# Nanobody designs against tubulin-specific chaperone A

The starting design is a 126-residue nanobody that sits with all three CDR loops against a helical surface of tubulin-specific chaperone A from Trichonephila. Every structure and outcome here reflects a prediction model's view of the interface, and none comes from an experiment.

Target sequence, possibly one domain of the protein: MDAETAKALRGRTKAALTRTKNFIEKDDQIFNKNDISNKLEKLELIYTEFDQADAALPLESSEMEEFEAKYYETKAKLQNILENLSVRTNVYNNSSDVFENISNVKSSNFTLPKINIECFSGDYKD

Starting nanobody: EVQLLESGGGEVQPGGSLRLSCAASGFSIDFYIMSWYRQAPGKQREWVSTITVFDLTLYAESVKGRFTISRDNAKNTLYLQMSSLRAEDTAVYYCAALSLRNRFPDYPDESSYNYWGQGTLVTVKP

Structure prediction before any mutation:
């Protein structure tokens, strides 16, 4: 892979990661389970292509440290959204209530209670 | 069942234009690197163009400035717009799909590709 192609691939994957982060942080964003699962899958492709492109460039120009920090933050947020969507499904299934299933959740609804047992929250306050 | 089905081939005068299509079924092209290859009679199959998962476009030197690769993920279809066609562009054109997961792709290396179409013939009259 030549340096021109590698720089272009790195730029594209950085932009894709930023778009994923912006999707999570958008006001009034509606989340559904299938969309979040697809974004998690695409996020792994973003990482894979970034890693390949960055590795083809000089070590002193590497952007991996900054990229990985943003990638892991974004991944954790998506995983928390997916878990919250699954928890709502589990509550529905456990209650044997055919009255409601909720496959879409607004971003403002992912604020977890702050208690000692739940030291880490999946909310999007940053 | 995975299928790639090319269409849009035909006869054209030198300097003319054609648009090839490749309809995919059984998988989503949104998650794949997509490429066009061609094979002239009695010659080896050669790489023409690639579009990456995040829409970086790459071209063989012989087609740069004349061919444009694109895709429509909603229609699950890959395109090749060909213009300023020459007699040497006469070939069977194939589309191909490459999974990026856990791989270091060499886009011109045809052995890396997971799925292939049956081809569409383009003839540029002498």
């Amino acid at each position: 892979m030549d340096a021109e192609t590698a720089k272009a691939l790195r730029g594209r994957t950085k932009a894709a990661l930023t778009r994923t982060k912006n999707f999570i942080e958008k006001d009034d964003q509606i989340f559904n389970k299938n969309d979040i699962s697809n974004k998690l899958e695409k996020l792994e492709l973003i990482y894979t292509e970034f890693d390949q492109a960055d590795a083809a460039l000089p070590l002193e120009s590497s952007e991996m440290e900054e990229f990985e920090a943003k990638y892991y933050e974004t991944k954790a947020k998506l995983q928390n959204i997916l878990e919250n969507l699954s928890v709502r499904t589990n509550v529905y299934n456990n209650s044997s209530d055919v009255f409601e299933n909720i496959s879409n959740v607004k971003s403002s609804n992912f604020t977890l209670p702050k208690i000692n047992i739940e030291c880490f929250s999946g909310d999007y306050k940053d | 069942e995975v299928q790639l089905l090319e269409s849009g081939g035909g006869e054209v005068q030198p300097g003319g234009s054609l648009r090839l299509s490749c309809a995919a079924s059984g998988f989503s092209i949104d998650f794949y690197i997509m490429s066009w290859y061609r094979q002239a009679p009695g010659k080896q199959r050669e790489w023409v163009s690639t579009i990456t998962v995040f829409d970086l476009t790459l071209y063989a030197e012989s087609v740069k400035g004349r061919f444009t690769i694109s895709r429509d993920n909603a229609k699950n279809t890959l395109y090749l717009q060909m213009s300023s066609l020459r007699a040497e562009d006469t070939a069977v054109y194939y589309c191909a799909a490459l999974s990026l997961r856990n791989r270091f792709p060499d886009y011109p290396d045809e052995s890396s590709y997971n799925y292939w179409g049956q081809g569409t013939l383009v003839t540029v009259k002498p």

Residues are numbered sequentially along each chain, with no antibody numbering scheme. In CDR1, Asp30 forms a salt bridge and a backbone hydrogen bond with target Lys42, while Phe31 lies against target Asn38, Glu41, Lys42 and Leu45. In CDR2, Thr52, Phe54, Leu56 and Leu58 cover the target's helical face from Thr5 to Ala16, with Phe54 also reaching target Leu45 and Ile46. In CDR3, Leu100 meets target Leu45 and Glu49, Arg101 pairs with target Glu41, and Phe104 and Pro105 rest on target Gln52.

## CDR2 and CDR3 across the helices

In the F54Y+Y107D variant, the predicted interaction with the target is greatly weakened. Binder Phe54 normally nestles among target Thr13, Ala16, Leu45 and Ile46, and binder Tyr107 grazes target Leu9 and Glu49. The variant cannot be placed reliably. A hydroxyl may suit the largely nonpolar patch poorly, or the new aspartate may repel Glu49. The starting sequence remains the working design.

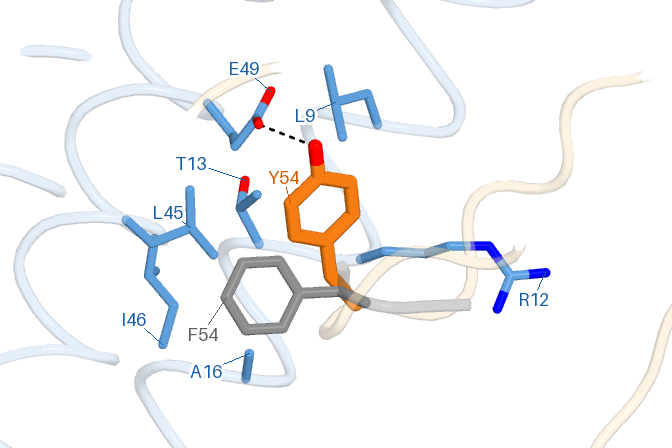
F54Y, with the old side chain gray, the new one orange, and target residues including Thr13, Ala16, Leu45 and Ile46 blue. Dashes in these pictures mark polar contacts in a single prediction; some don't hold up in repeat predictions, and the text doesn't count them.

The D55V+R101Q variant's modelled engagement with the target fades sharply, and both changes are dropped. Binder Asp55 lightly touches target Arg12 beforehand, and binder Arg101 forms the salt bridge to target Glu41. Removing two charges that complement the target could explain why no dependable pose emerges.

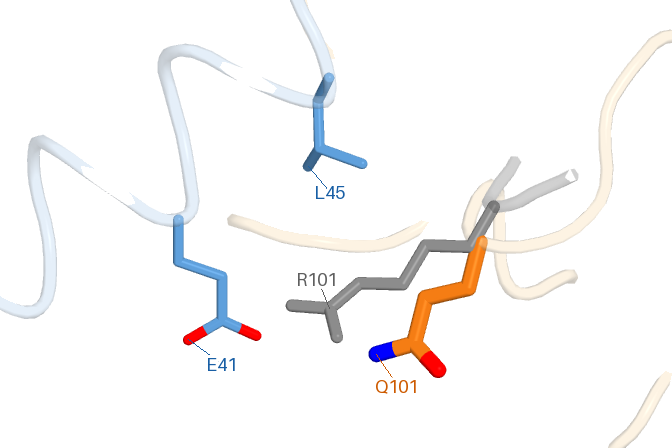
R101Q beside target Glu41 and Leu45.

The predicted binding call for T52S+R101S is a loss, so the working design stands. Serine lacks the methyl group of binder Thr52, which lies against target Leu9, and cannot replace the charge that binder Arg101 offers target Glu41. The variant's placement is uncertain, and either change could be responsible.

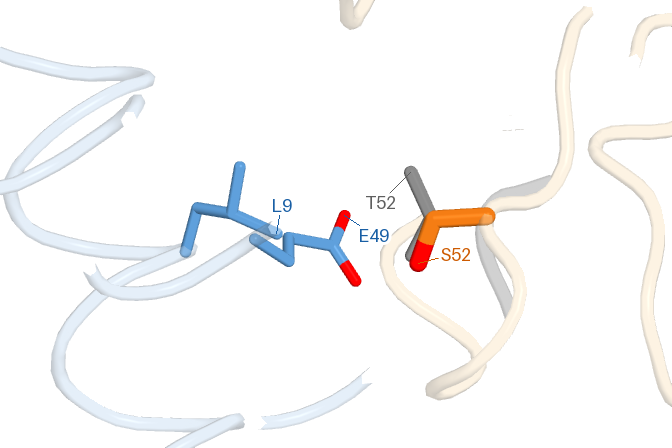
T52S near target Leu9 and Glu49.

The model says L56K+P105S greatly weakens the interface, and the pair is set aside. Binder Leu56 ordinarily covers target Ala8, Leu9 and Arg12, while binder Pro105 rests on target Gln52. The variant finds no convincing position. Lysine would bring a positive charge to a nonpolar patch beside Arg12, and serine could loosen CDR3, but this design cannot separate those effects.

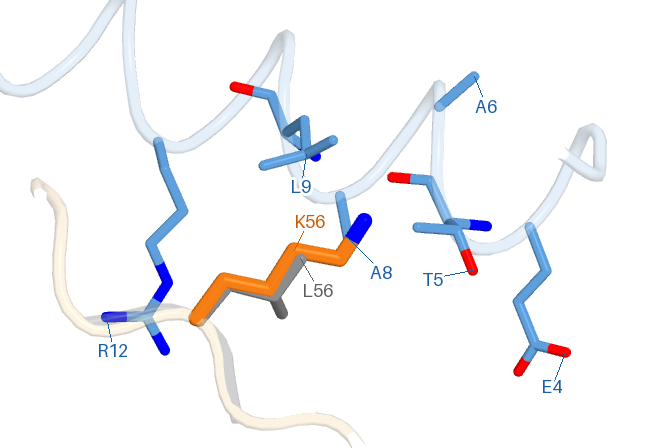
L56K, laid onto the earlier design's pose, near target Ala8, Leu9 and Arg12.

In the L58Q+Y107L variant, the computed interaction is much weaker, and neither change is kept. Glutamine puts a polar amide where binder Leu58 meets target Thr5. Leucine removes the ring and hydroxyl of binder Tyr107 from the vicinity of target Leu9 and Glu49. Either could matter, and there is no reliable new pose to distinguish them.

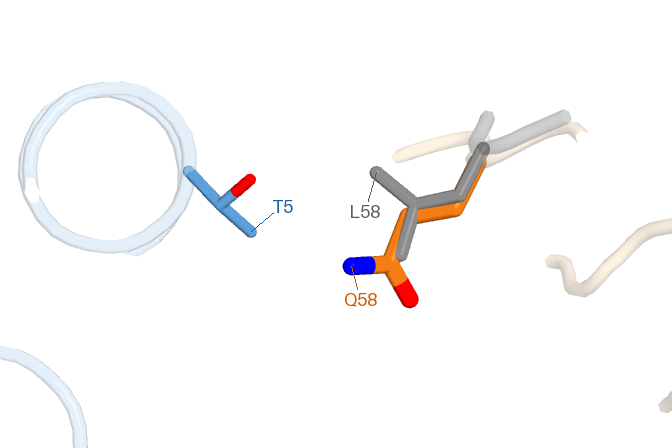
L58Q beside target Thr5.

## CDR1 around target Lys42

The D30Y+F31H variant's engagement is expected to fall steeply, leaving the working design unchanged. Tyrosine cannot reproduce the salt bridge from binder Asp30 to target Lys42. Histidine offers a smaller, more polar ring than binder Phe31 to target Asn38, Glu41, Lys42 and Leu45. The model cannot settle on a placement, perhaps because charge pairing and packing are disturbed together.

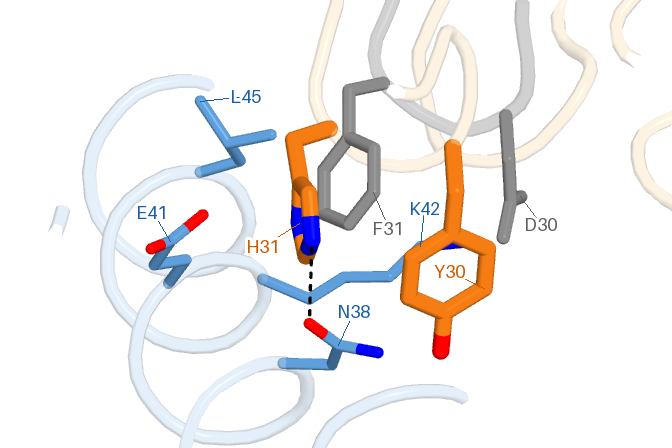
D30Y+F31H facing target Asn38, Glu41, Lys42 and Leu45.

## Around target Gln52 and Leu9

The predicted binding call for P105S alone is essentially no change, and proline stays. Binder Ser105 only brushes target Gln52, where proline makes fuller contact, so that packing appears dispensable. This points to L56K as the likelier cause of the loss with L56K+P105S.

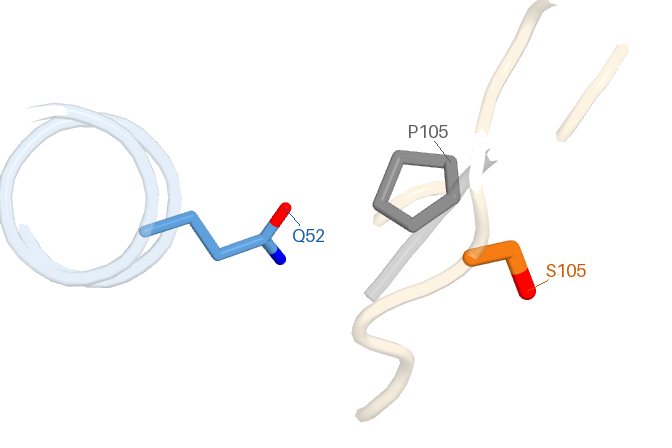
P105S beside target Gln52.

The model says L56Y+R101A severely weakens the interface, so neither change carries forward. Tyrosine may be too bulky for binder Leu56's place against target Ala8, Leu9 and Arg12, while alanine gives up the salt bridge to target Glu41. No trustworthy pose results. Each replacement of binder Arg101 so far accompanies a loss, though always alongside another change.

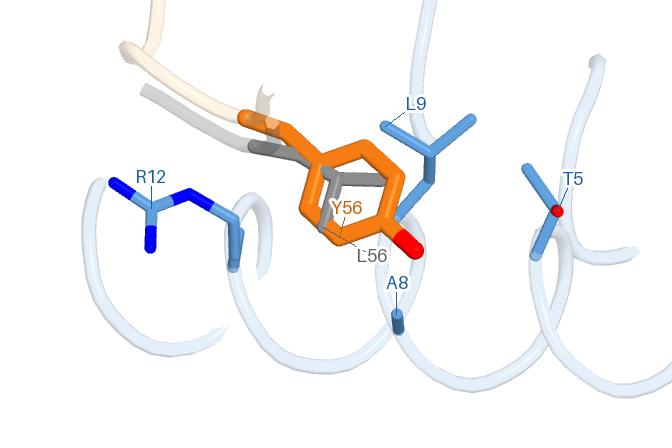
L56Y near target Thr5, Ala8, Leu9 and Arg12.

In the P105L variant, the predicted interaction is strengthened. Where proline rests only on target Gln52, binder Leu105 reaches target Met1 and Leu9 and makes a backbone hydrogen bond with Gln52. The longer nonpolar side chain plausibly gathers hydrophobic contact that proline and serine miss. This becomes the working design.

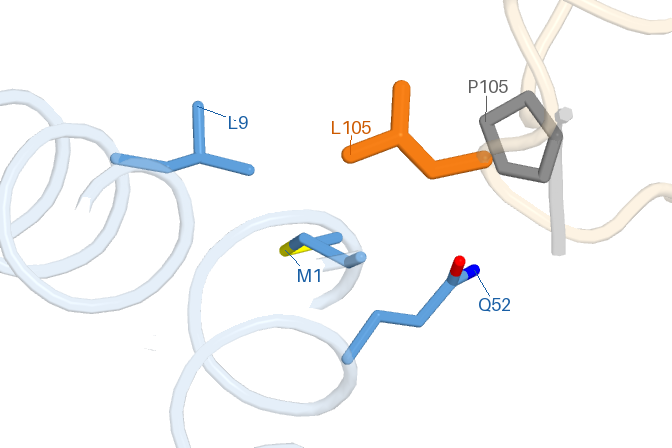
P105L with target Met1, Leu9 and Gln52.

The L105S+D106S variant's modelled engagement fades relative to that new working design. Binder Ser105 keeps the backbone hydrogen bond with target Gln52 but loses target Met1 and Leu9. Binder position 106 has no consistent target contact in either form. Lost packing is the simplest reading, although D106S could affect the loop's shape. The working design keeps Leu105 and Asp106.

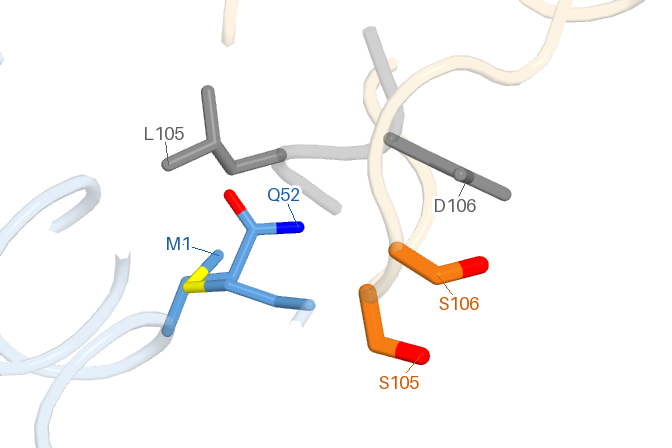
L105S+D106S near target Met1 and Gln52, with the old binder laid onto the new pose.

## CDR2 between target Leu9 and Glu49

The computed binding call for T52E+L56S is a large loss, and the pair is discarded. Binder Thr52 and Leu56 both lean on target Leu9 beforehand, but the variant adopts a different pose. Binder Glu52 pairs with target Lys77 while lying near the like charges of target Glu25 and Glu73, and binder Ser56 skims target Lys21 and Glu25. The more polar loop probably no longer suits the original patch.

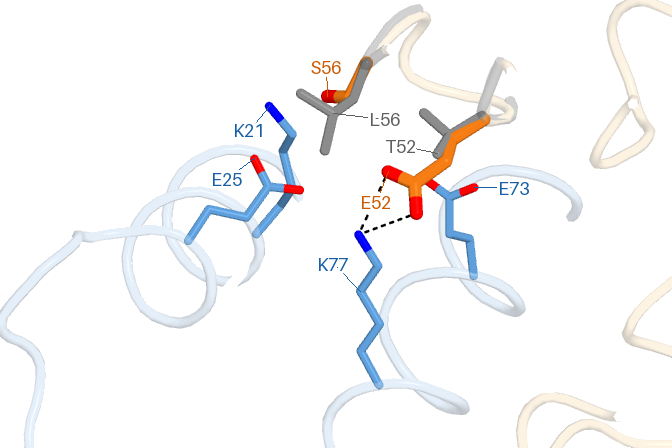
T52E+L56S near target Lys21, Glu25, Glu73 and Lys77, with the old binder laid onto the new pose.

The model says T52V alone greatly weakens the interface, so threonine stays. Valine is similar in size and should suit target Leu9, yet the nanobody can no longer be placed with confidence. The contacts do not explain this. The hydroxyl of binder Thr52 may support the loop's shape, which would fit the milder loss with T52S+R101S.

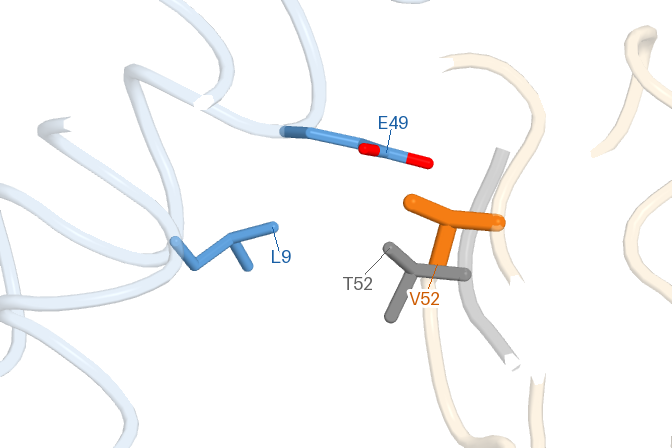
T52V near target Leu9 and Glu49.

In the F54D+D55E variant, the predicted interaction is far weaker, and both changes are dropped. Binder Phe54 contacts target Ala16, Lys42, Leu45, Ile46 and Glu49 in the working design, whereas Asp54 loses that packing and brings a negative charge close to Glu49. Binder Glu55 grazes target Arg12 just as aspartate does. The pose shifts and binder Thr52 leaves target Leu9, plausibly a response to repulsion and lost nonpolar contact.

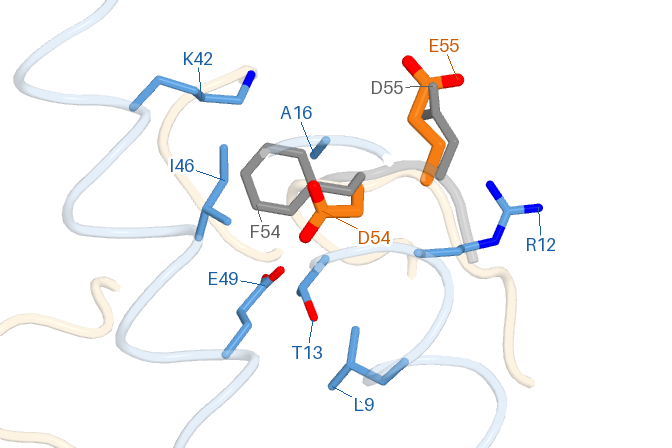
F54D+D55E among target Arg12, Ala16, Lys42, Ile46 and Glu49.

The F54V+L105N variant's engagement is predicted to intensify. Binder Val54 settles against target Arg12 and Thr13 and makes a backbone hydrogen bond with target Glu49, while binder Val53 gains one with target Lys42. Binder Asn105 gives up leucine's contacts and only brushes target Gln52. A smaller nonpolar residue may let CDR2 seat well enough to offset that, though neither change is tested alone. Both enter the working design.

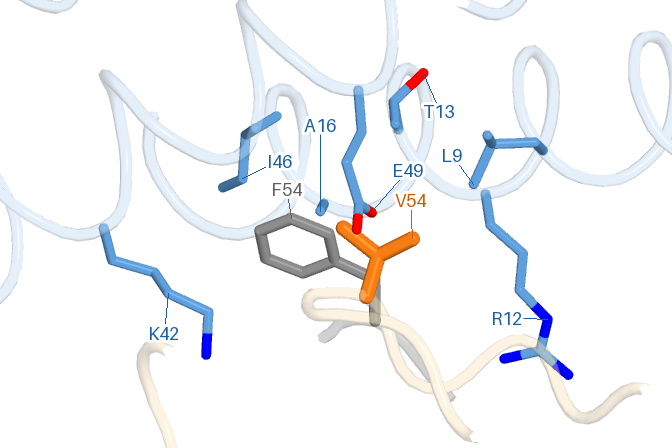
F54V among target Arg12, Thr13, Lys42 and Glu49.

## The loops facing target Thr48 and Glu49

The predicted binding call for R103K is no appreciable change. Arginine and lysine at this binder position both make only glancing contact with target Thr48, consistent with a peripheral site that accepts either long, positive side chain. The working design retains Arg103.

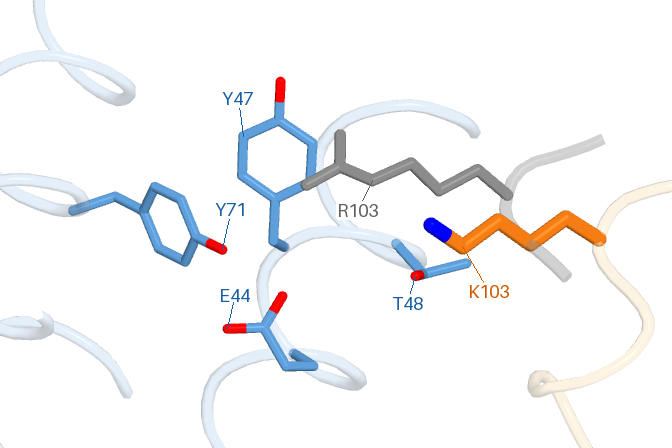
R103K near target Glu44, Tyr47, Thr48 and Tyr71.

The model says I33H+Y107Q weakens the interface sharply, and the pair is not kept. Binder His33 turns isoleucine's faint contact with target Glu49 into a hydrogen bond, and binder Asp55 gains a backbone hydrogen bond with target Arg12. However, binder Gln107 loses tyrosine's contact with target Met1. Binder Val53 and Val54 also lose their backbone bonds with Glu49, and Val53 stops packing against target Lys42. Histidine may be competing with CDR2 for the same glutamate.

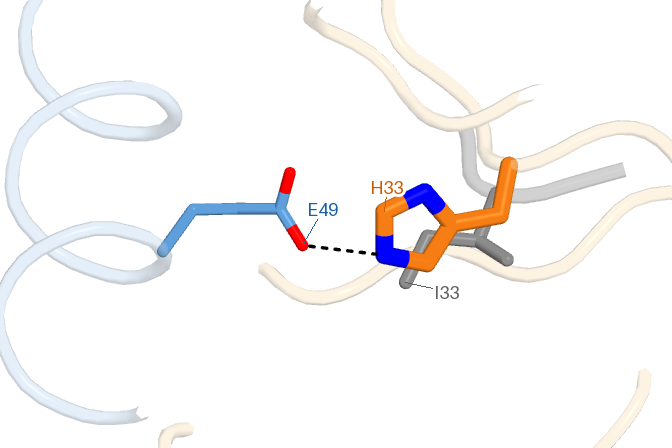
I33H beside target Glu49.

In the I33V+S112A variant, the computed interaction is strengthened. Binder position 33 still only grazes target Glu49, and binder position 112 has no lasting target contact before or after. Elsewhere, binder Leu100 gains packing against target Leu45, and binder Tyr107 gains a hydrogen bond to Glu49. The benefit therefore looks indirect, perhaps through how the loops settle, and cannot be assigned to either change. Both join the working design.

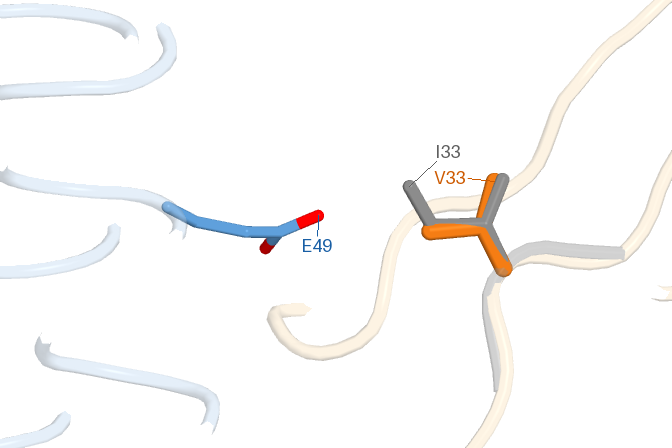
I33V beside target Glu49, with the old binder laid onto the new pose.

The V53I variant's modelled engagement remains about steady. Binder Ile53 keeps valine's contacts with target Leu45 and Glu49 but trades the backbone hydrogen bond with target Lys42 for packing, while binder Leu100 loses contact with Leu45. The gains and losses seem to cancel, and valine stays.

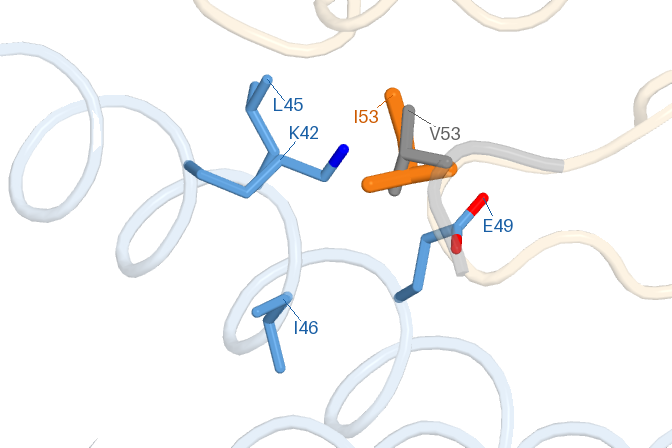
V53I among target Lys42, Leu45, Ile46 and Glu49.

## The whole interface

The best design overall carries I33V+F54V+P105N+S112A, with position 105 reaching asparagine by way of leucine. It is predicted to bind far better than the start, and its interface is modelled with confidence.

Final nanobody: EVQLLESGGGEVQPGGSLRLSCAASGFSIDFYVMSWYRQAPGKQREWVSTITVVDLTLYAESVKGRFTISRDNAKNTLYLQMSSLRAEDTAVYYCAALSLRNRFNDYPDESAYNYWGQGTLVTVKP

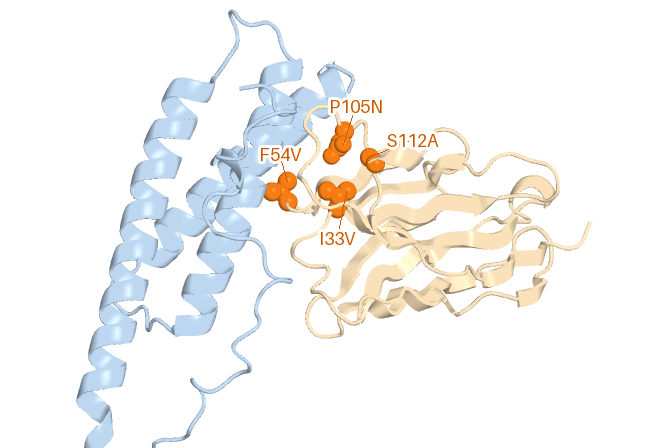
The final complex, with the target pale blue, the binder pale orange, and side chains that differ from the start as orange spheres.

The predictions favor a compact, mostly nonpolar CDR2. Binder Thr52 sits against target Leu9, Val54 against target Arg12 and Thr13, and Leu56 and Leu58 along the target's face from Thr5 to Arg12. Target Glu49 is the polar focus, making backbone hydrogen bonds with binder Val53 and Val54 and a further hydrogen bond with binder Tyr107.

Around this core, the favored design keeps an acid at binder position 30 for target Lys42, although framework Arg71 leaves a like charge near that lysine. An aromatic ring at binder position 31 and a leucine at 100 cover target Leu45. Evidence for most of these preferences comes from contacts and paired changes. The binder has some latitude at 53 (valine or isoleucine), 103 (arginine or lysine) and 105, where leucine helps on its own but is not essential.

The predictions argue against replacing binder Thr52, even with valine. With less certainty about individual causes, they also disfavor charged or more polar residues at binder positions 54, 56 and 58, histidine at 33, and replacement of Asp30, Phe31, Arg101 or Tyr107. Above all, they favor designs that preserve CDR2's nonpolar packing and its backbone hydrogen bonds with target Glu49.